# Fitting a nanobody to a dehydratase domain

How does a binder cover a surface where greasy side chains sit right beside charged ones? Nonpolar groups gain from being buried, while charges give up their water reluctantly unless offered a partner. That is the problem at this site on a polyketide synthase dehydratase domain-containing protein from Xanthomonadales, where a helix carrying valines, leucine and glutamates is flanked by loops and strands. All structures and binding effects here are computed by a model, not measured.

The target sequence: MDFVVDPSHPSLSGHFPGNPIVPGVVLLERVVAAIEQAHGPLSRMRLPQVKFLQPLLPGEAARIEIDGAAPRWRFRVLRGDALLASGDVVAGDAP

The starting nanobody (VHH): QWQLVESGGGLVQAGGSLRLSCTASGFTVSTLSNGWYRQTAGNEREWVAFILRRGITDYADSVKGRFTISRDNAKNTVYLQMNSLKPEDTAVYYCAAFDTDKGKESWGQGTPVTVSS

The predicted pose of the binder on its target:
């Protein structure tokens, strides 16, 4: 199941530590929002095995793809064909 | 204006525990994503733990099972409980808060932690 994340990101000059890249928690908050929009509110949500592979720069368009079904999904954050981040989303009491 | 102040660092022997505190003023920590980072001399700051607005947490592999991030909303404070400390945990620890909608971030000044063998 595919999602398209709004490509716009506000840029904050001078406040990112040494680099104007989108912080990883920004990507993860968008992933959480996307899965709850598609599958409703989830209890005890965890994000195991998150990997950040390439940076997302402010103003670059990104796309979130979520595959799977409760209680375990896999997410990918993409820029075009480039994989920027990936991991799992696990809900409820599932291991 | 947003301020974060870390405390609780110090010298501890390997196997010991410390609890770091990060108290915010000018904003409410529970409305933002928060994280702990650490830095050794000559290296880039590395991520240690995060807690998202919804309370979702995760940890770097090197600290998973030993460290716990939490928030106390009544005290506007984020904690990092560090157990089973190792000499390789020696670093300056920084807390951070992120407004993920606006892309704004704030950092504390850091609190040094030294773990002796």

Numbering runs sequentially along each chain and follows no antibody scheme. Target residues are always identified as such, and all others belong to the binder. Each candidate adds its swaps to the parent, the best design so far.

## The CDR loops around the helix

If G103V+K104Q goes into CDR3, where G103 grazes target P10 and K104 has no lasting contact, is the complex more or less stable? It is predicted to be about equally stable, so the parent stays. V103 meets target V5, L12 and V26 and makes backbone hydrogen bonds to target H9 and S11, while Q104 rests on target H9. These added contacts bring no clear benefit.

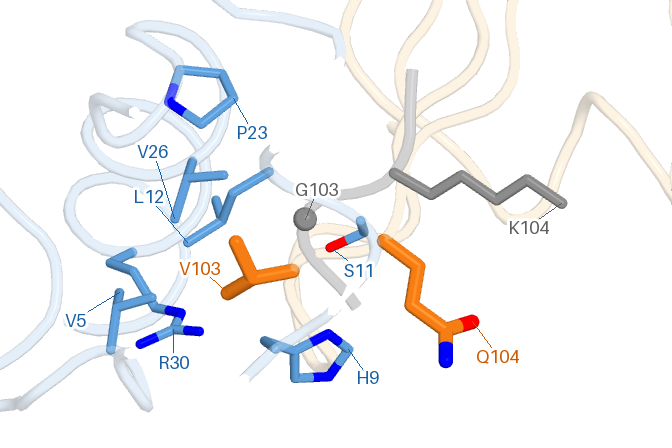
G103V+K104Q near target V5, H9, S11, L12 and V26, with old side chains gray, new ones orange and target residues blue. In every panel, a dashed line is a polar contact in that particular model; only those that persist from model to model count as bonds in the text.

S33 in CDR1 touches target V25 and hydrogen-bonds to target E29, R54 in CDR2 touches target V32 and pairs with target E36, and T31 and N34 have no regular partner. Does T31R+S33A+N34L+R54K hold on as well? Yes, about as well in the model, and the parent is kept. A33 lies against target V25 and E29, K54 keeps the salt bridge, and R31 and L34 stay out of contact. The serine's hydrogen bond seems dispensable.

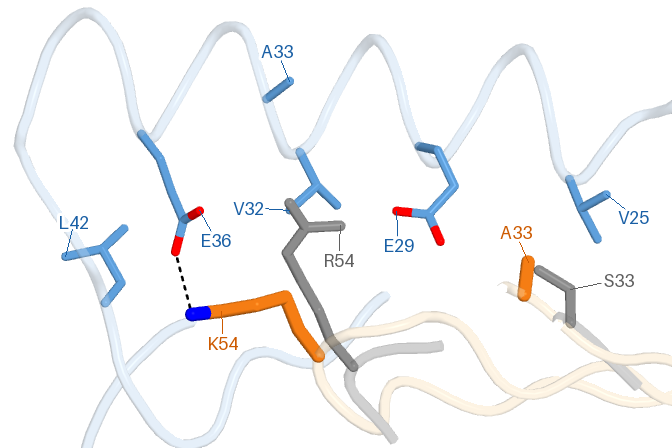
R54K and S33A with target V25, E29, V32 and E36.

How does R53Y+F98V+G103F+E105R compare with the parent, where R53 forms a salt bridge with target E29, F98 covers target P23 and V25, G103 skims target P10 and E105 meets target H15? It is predicted to underperform by a wide margin. The model cannot place it reliably, leaving no contacts to read. Losing the charge pair is one plausible cause among several.

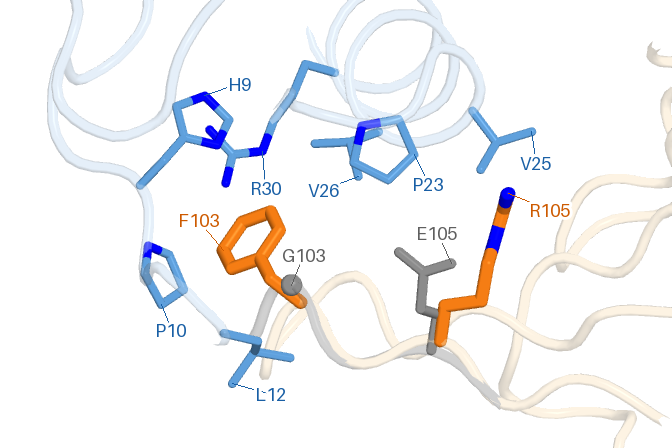
E105R and G103F laid onto the parent's pose, near target H9, P10, P23 and V26.

R54 pairs with target E36, K102 brushes target P10, and K104 has no settled contact. Does R54K+K102R+K104P reduce the hold? Yes, the predicted hold is greatly reduced, and no dependable binding arrangement emerges. Since R54K has already appeared without harm, suspicion falls on CDR3, where proline could restrict the backbone.

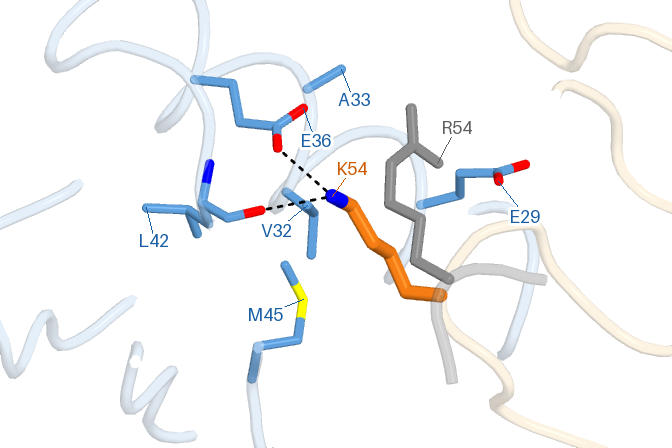
R54K beside target E29, V32, E36 and M45.

After S33K+L52H+R54Y+F98L, does binding go down? In the parent, L52 lies across target V25, L28 and E29, S33 and F98 also touch target V25, and R54 pairs with target E36. Predicted binding does go down, steeply, and the binder's position becomes uncertain. Bringing lysine and histidine to a largely nonpolar patch while removing a salt bridge may be too disruptive.

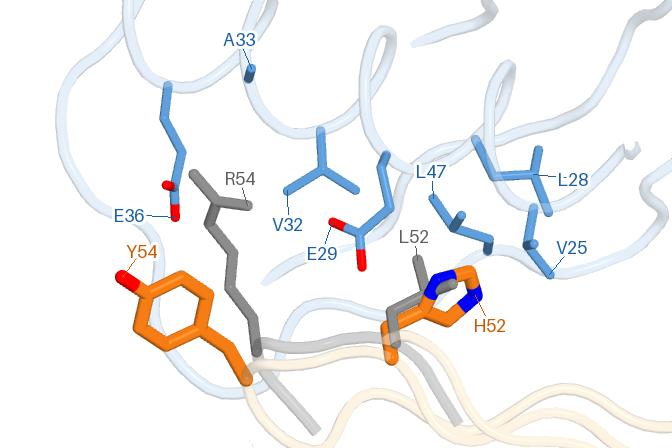
R54Y and L52H overlaid on the parent's pose, with target V25, L28, E29 and E36.

Is the complex more or less stable with L52A+K102V+K104M, which changes that same leucine on the helix and two CDR3 lysines with little or no contact? It is computed to be far less stable, with no trustworthy placement. Alanine probably leaves a gap over target V25 and L28, though the lysine swaps may contribute.

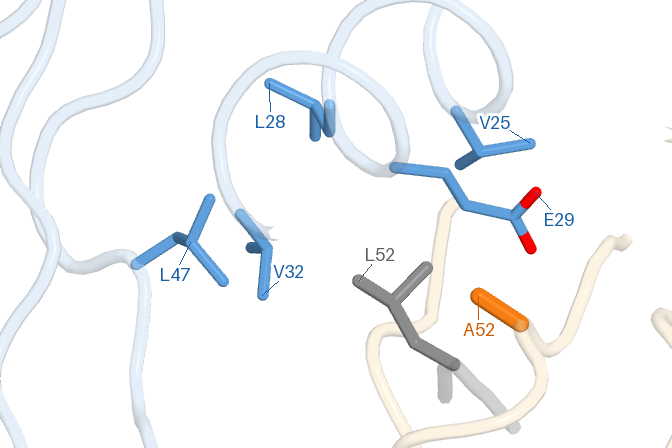
L52A facing target V25, L28, E29 and V32.

S33 and R53 both bond to target E29, and E105 leans on target H15. Does S33D+R53E+E105L still hold on as well? No, it is expected to hold far less well, and the model settles on no clear complex. Two new carboxylates near the target's glutamate would plausibly turn attraction into repulsion.

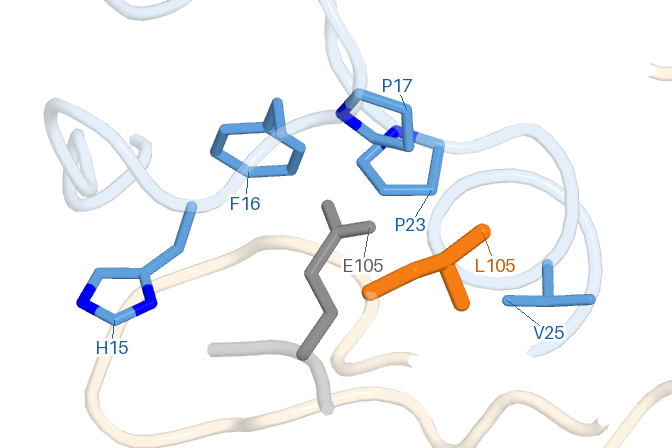
E105L laid onto the parent's pose, near target H15, F16 and P17.

How does L52Q+R54L+G103M+E105Y fare, given that L52 and R54 line the target helix, G103 grazes target P10 and E105 touches target H15? It probably falls far short of the parent, and its modelled position is unreliable. A polar group replaces a greasy one at 52 and the reverse happens at 54, so either could mismatch the helix.

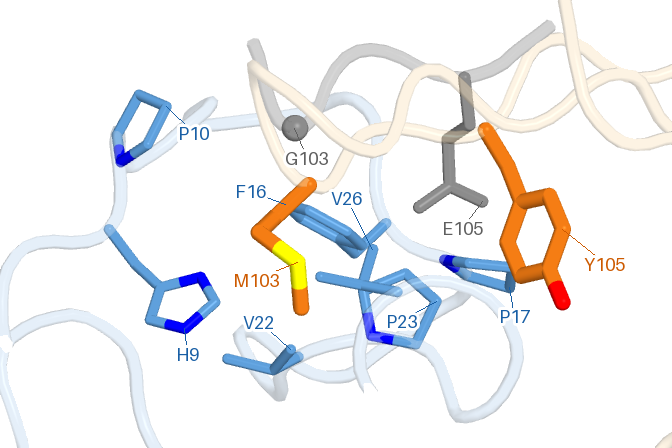
E105Y and G103M overlaid on the parent's pose, with target H9, P10, F16 and P23.

## The helix and its flanking surfaces

Does R54K+G103Y reduce the hold, when R54 touches target V32 and E36 and G103 only skims target P10? No, the predicted hold becomes firmer, and this candidate is the new parent. K54 keeps the salt bridge to target E36. Y103 settles against target V5, H9 and V26, hydrogen-bonds to target R30, and reaches target S11 through its backbone. A ring with a polar tip seems suited to this mixed surface, although the tyrosine is not tested alone.

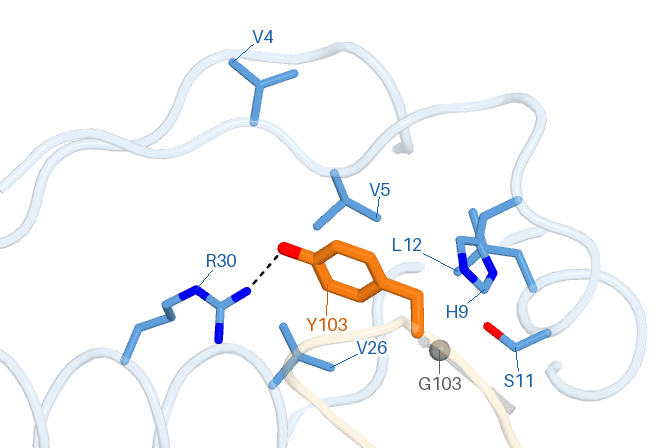
G103Y among target V5, H9, S11, V26 and R30.

K54 now pairs with target E36, and the backbone of K104 bonds to target S11. After K54W+K104S, does binding go down? Yes, predicted binding drops sharply. S104 keeps the backbone bond, and W54 spreads over target E29, V32, A33, E36 and M45. However, a hydrogen bond replaces the salt bridge, and L52 loses touch with target L28. Wider coverage apparently cannot make up for these losses.

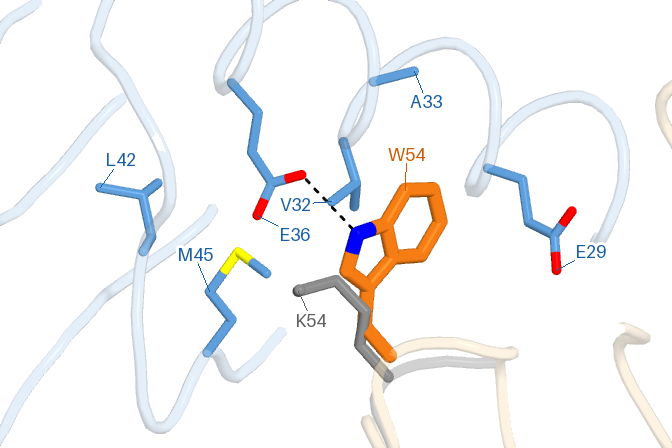
K54W with target E29, V32, A33, E36 and M45.

D58 in CDR2 hardly reaches target L47 and V50, F98 covers target P23 and V25, and T100 touches target V25, V26 and E29, with a backbone bond to target R30. Is the complex more or less stable with D58V+F98H+T100V? It is predicted to be far more stable, and all three swaps carry forward. V58 nestles against target L28, L47 and V50, H98 keeps the phenylalanine's partners, and V100 touches target V26 and E29. Framework K64 also gains a hydrogen bond to the backbone of target P48. Replacing a charge with valine beside a hydrophobic patch is an appealing explanation, but the credit belongs to the set.

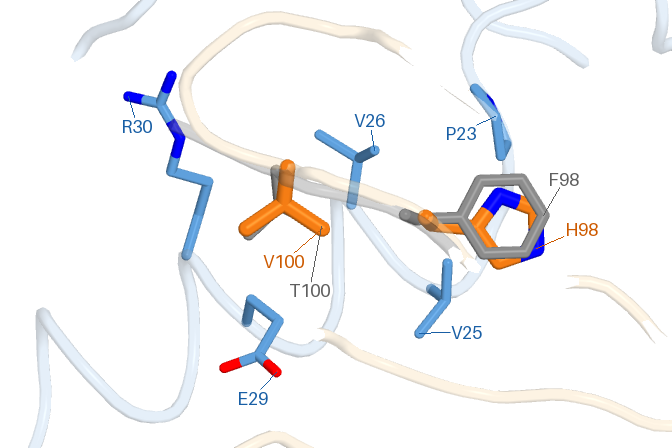
T100V and F98H with target P23, V25, V26, E29 and R30.

Does T31N+K102R hold on as well as this parent, in which T31 has no lasting contact and the K102 backbone bonds to target H9? Yes, about as well by prediction, and the parent stands. N31 stays out of contact and R102 makes the same backbone bond, which presumably depends little on the choice of basic side chain.

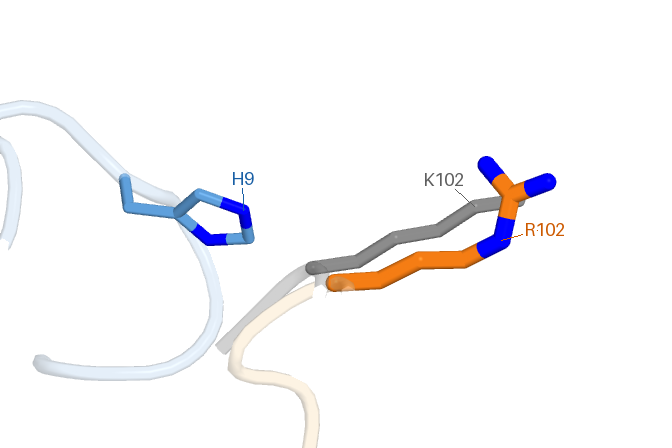
K102R beside target H9.

How does S33A+V100I compare, given that S33 hydrogen-bonds to target E29 and V100 touches target V26 and E29? It probably matches the parent and is not adopted. A33 trades the hydrogen bond for simple contact with target E29, and I100 has the same partners as valine, so its extra carbon seems to add little.

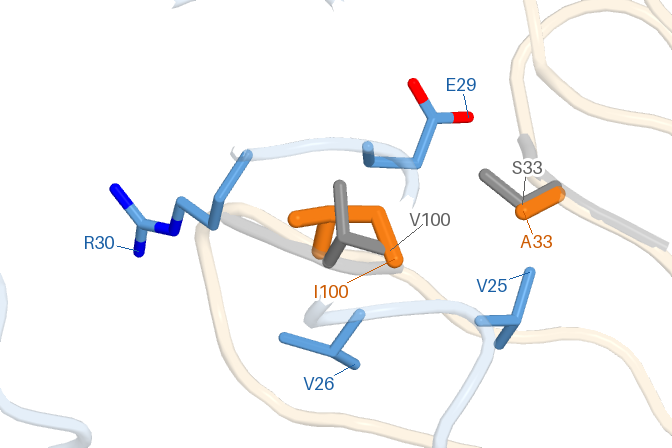
V100I and S33A with target V25, V26, E29 and R30.

## The target's N-terminal loop, helix and strand

V29 and D99 have no regular partners, S33 bonds to target E29, and the K102 backbone bonds to target H9. Does V29I+S33A+D99S+K102R reduce the hold? No, the modelled hold is firmer, making this the new parent. The binder shifts: A33 touches target V25 and E29, R102 meets target D6, and L52 gains target V25 and V32. Y103 now lies against target P20 and P58, with backbone bonds to target D6 and S8. S99 only brushes target V26, and I29 stays out of contact. Since S33A and K102R have each appeared in neutral candidates, the other swaps or the combination may act by reshaping the loops.

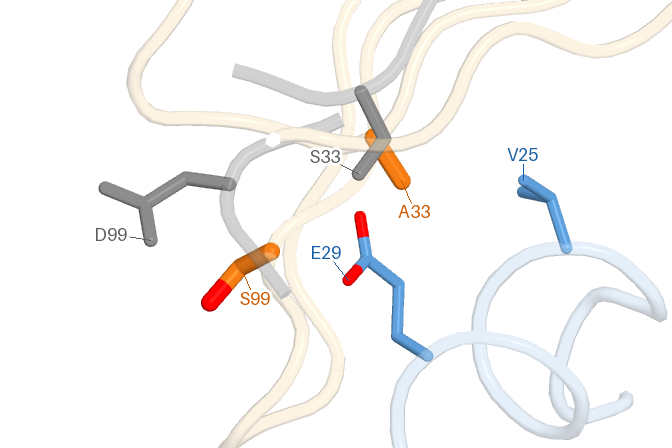
S33A and D99S with target V25 and E29.

After R53Y+Y103H, which changes the arginine paired with target E29 and the tyrosine lying along target D6, S8, P20 and P58, does binding go down? Yes, it is predicted to go down. Y53 keeps its contact and backbone bond with target E29 but cannot form the salt bridge, and H103 finds no stable partner. Either loss could be responsible.

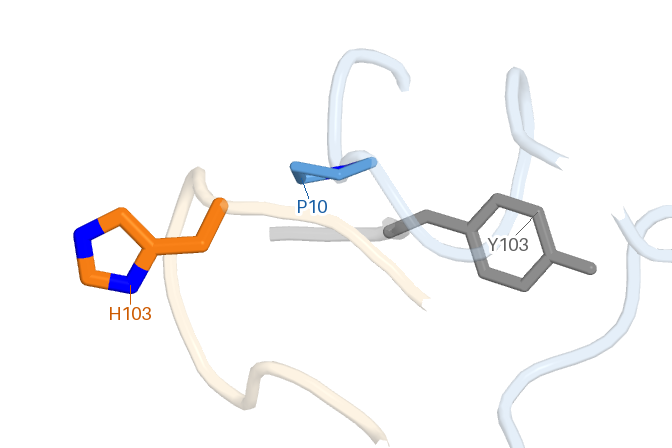
Y103H near target P10, with the parent laid onto the candidate's pose.

Is the complex more or less stable with A33V+R53Y+Y103S, which alters those same two residues and the alanine against target V25 and E29? It is computed to be less stable. V33 keeps the alanine's partners, but the salt bridge at 53 disappears again, and S103 only grazes target V5, D6 and P7. The same two losses are the likely causes, and they remain unseparated.

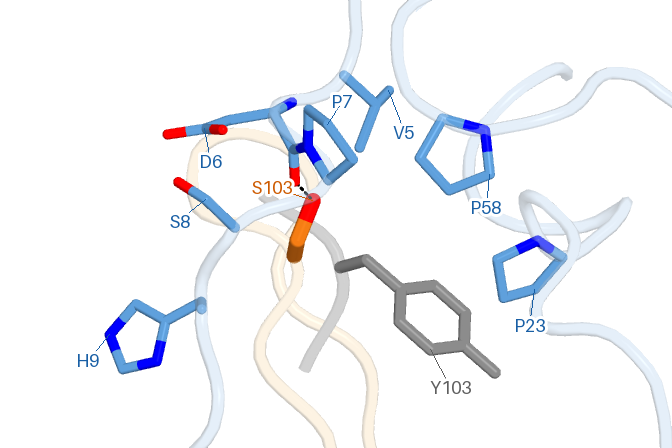
Y103S near target V5, D6, P7, S8 and P58.

H98 covers target P23 and V25, while D101, R102 and Y103 all engage target D6. Does H98G+D101S+R102K+Y103M still hold on as well? No, it holds far less well in the model. The binder moves, positions 98, 101 and 102 lose their contacts, and M103 touches only target V26. L52 also loses target V25 and V32, suggesting that changes in CDR3 can unsettle CDR2. A new salt bridge from D61 to target K51 does not compensate.

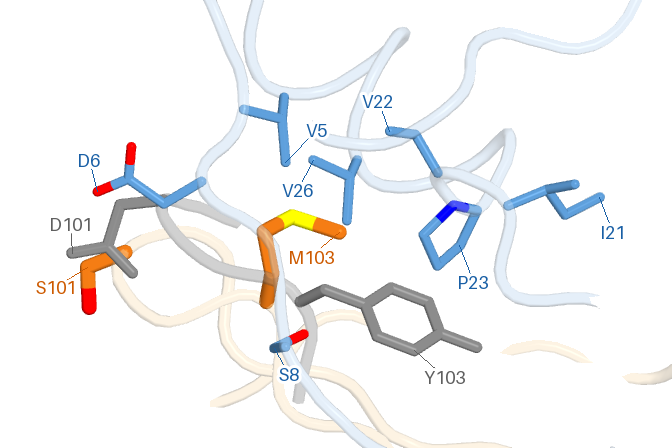
Y103M and D101S with target V5, D6, S8, P23 and V26.

How does A33N+L52K+Y103W compare with the parent, where A33 and L52 share target V25 and E29 and Y103 rests on target P20 and P58? It is predicted to underperform heavily, with no convincing placement on the target. Burying lysine where leucine meets target V25, L28 and V32 is probably costly, though the larger residues at 33 and 103 may also interfere.

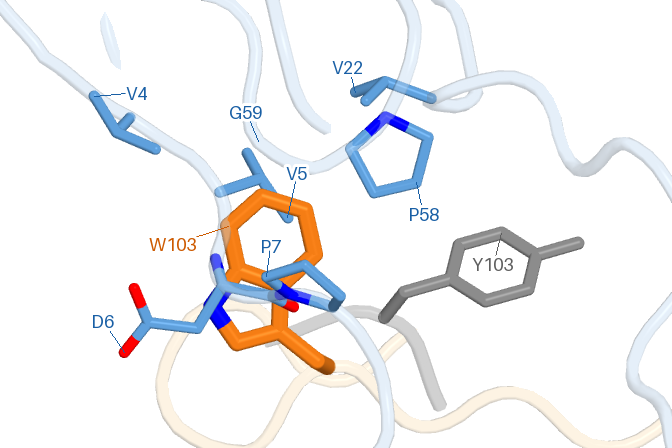
Y103W laid onto the parent's pose, near target V5, D6, P7 and P58.

R53 and K54 pair with target E29 and E36 respectively, and V58 sits against target L28, L47 and V50. Does R53K+K54R+V58W reduce the hold? Yes, the predicted hold is greatly reduced. R54 keeps its salt bridge, but K53 makes none despite its positive charge. W58 touches target L28, V50 and F52 and gives up target L47. The missing charge pair or the bulk of tryptophan may be to blame, though the contacts do not fully explain so large a drop.

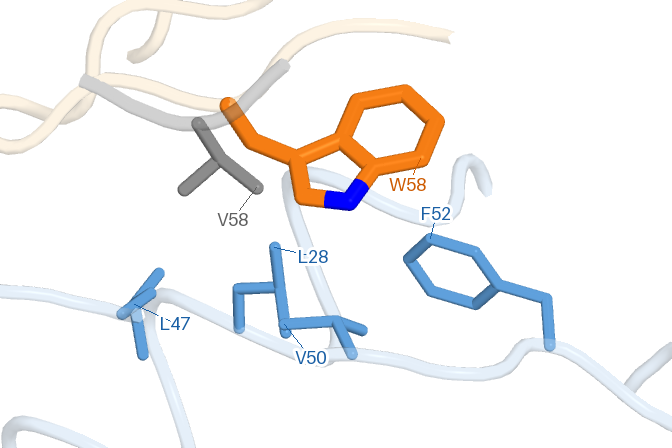
V58W with target L28, L47, V50 and F52.

## The whole interface

Which design comes out best? It is the one carrying V29I+S33A+R54K+D58V+F98H+D99S+T100V+K102R+G103Y, which has a confidently modelled interface and is predicted to bind far better than the starting nanobody.

Its sequence: QWQLVESGGGLVQAGGSLRLSCTASGFTISTLANGWYRQTAGNEREWVAFILRKGITVYADSVKGRFTISRDNAKNTVYLQMNSLKPEDTAVYYCAAHSVDRYKESWGQGTPVTVSS

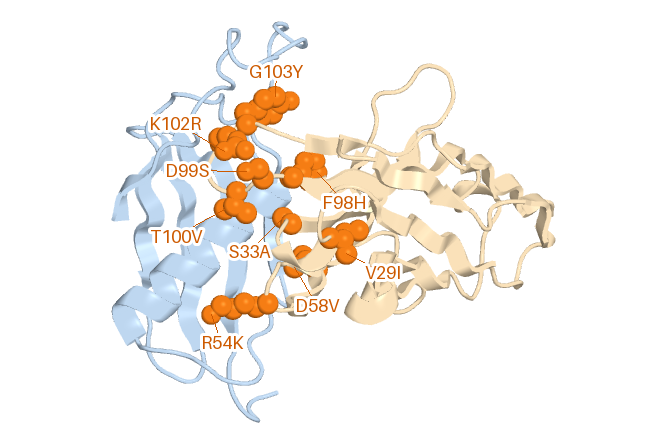
The final complex, with the target pale blue, the binder pale orange and side chains that differ from the start as orange spheres.

What does this target want from a binder? The predictions favor a nonpolar core of moderately sized side chains: leucine at 52 over target V25, L28 and V32, and valine at 58 against target L28, L47 and V50. W47, F50 and I56 extend that surface, although no candidate varies them. A small residue suits 33, a ring at 98 covers target P23 and V25, and either valine or isoleucine serves at 100.

Beside the core, the predictions favor positive partners for the helix's glutamates, with arginine at 53 for target E29 and lysine or arginine at 54 for target E36. In CDR3, they favor tyrosine at 103 against target P20 and P58, with the backbones of 101 and 103 bonded to target D6.

Because swaps always come in groups, the warnings are inferences. The predictions argue against shrinking L52 or making it polar, giving up either salt bridge, placing acids near target E29, putting a bulky ring at 58 or proline at 104, and stripping CDR3 of its contacts with the target's N-terminal loop.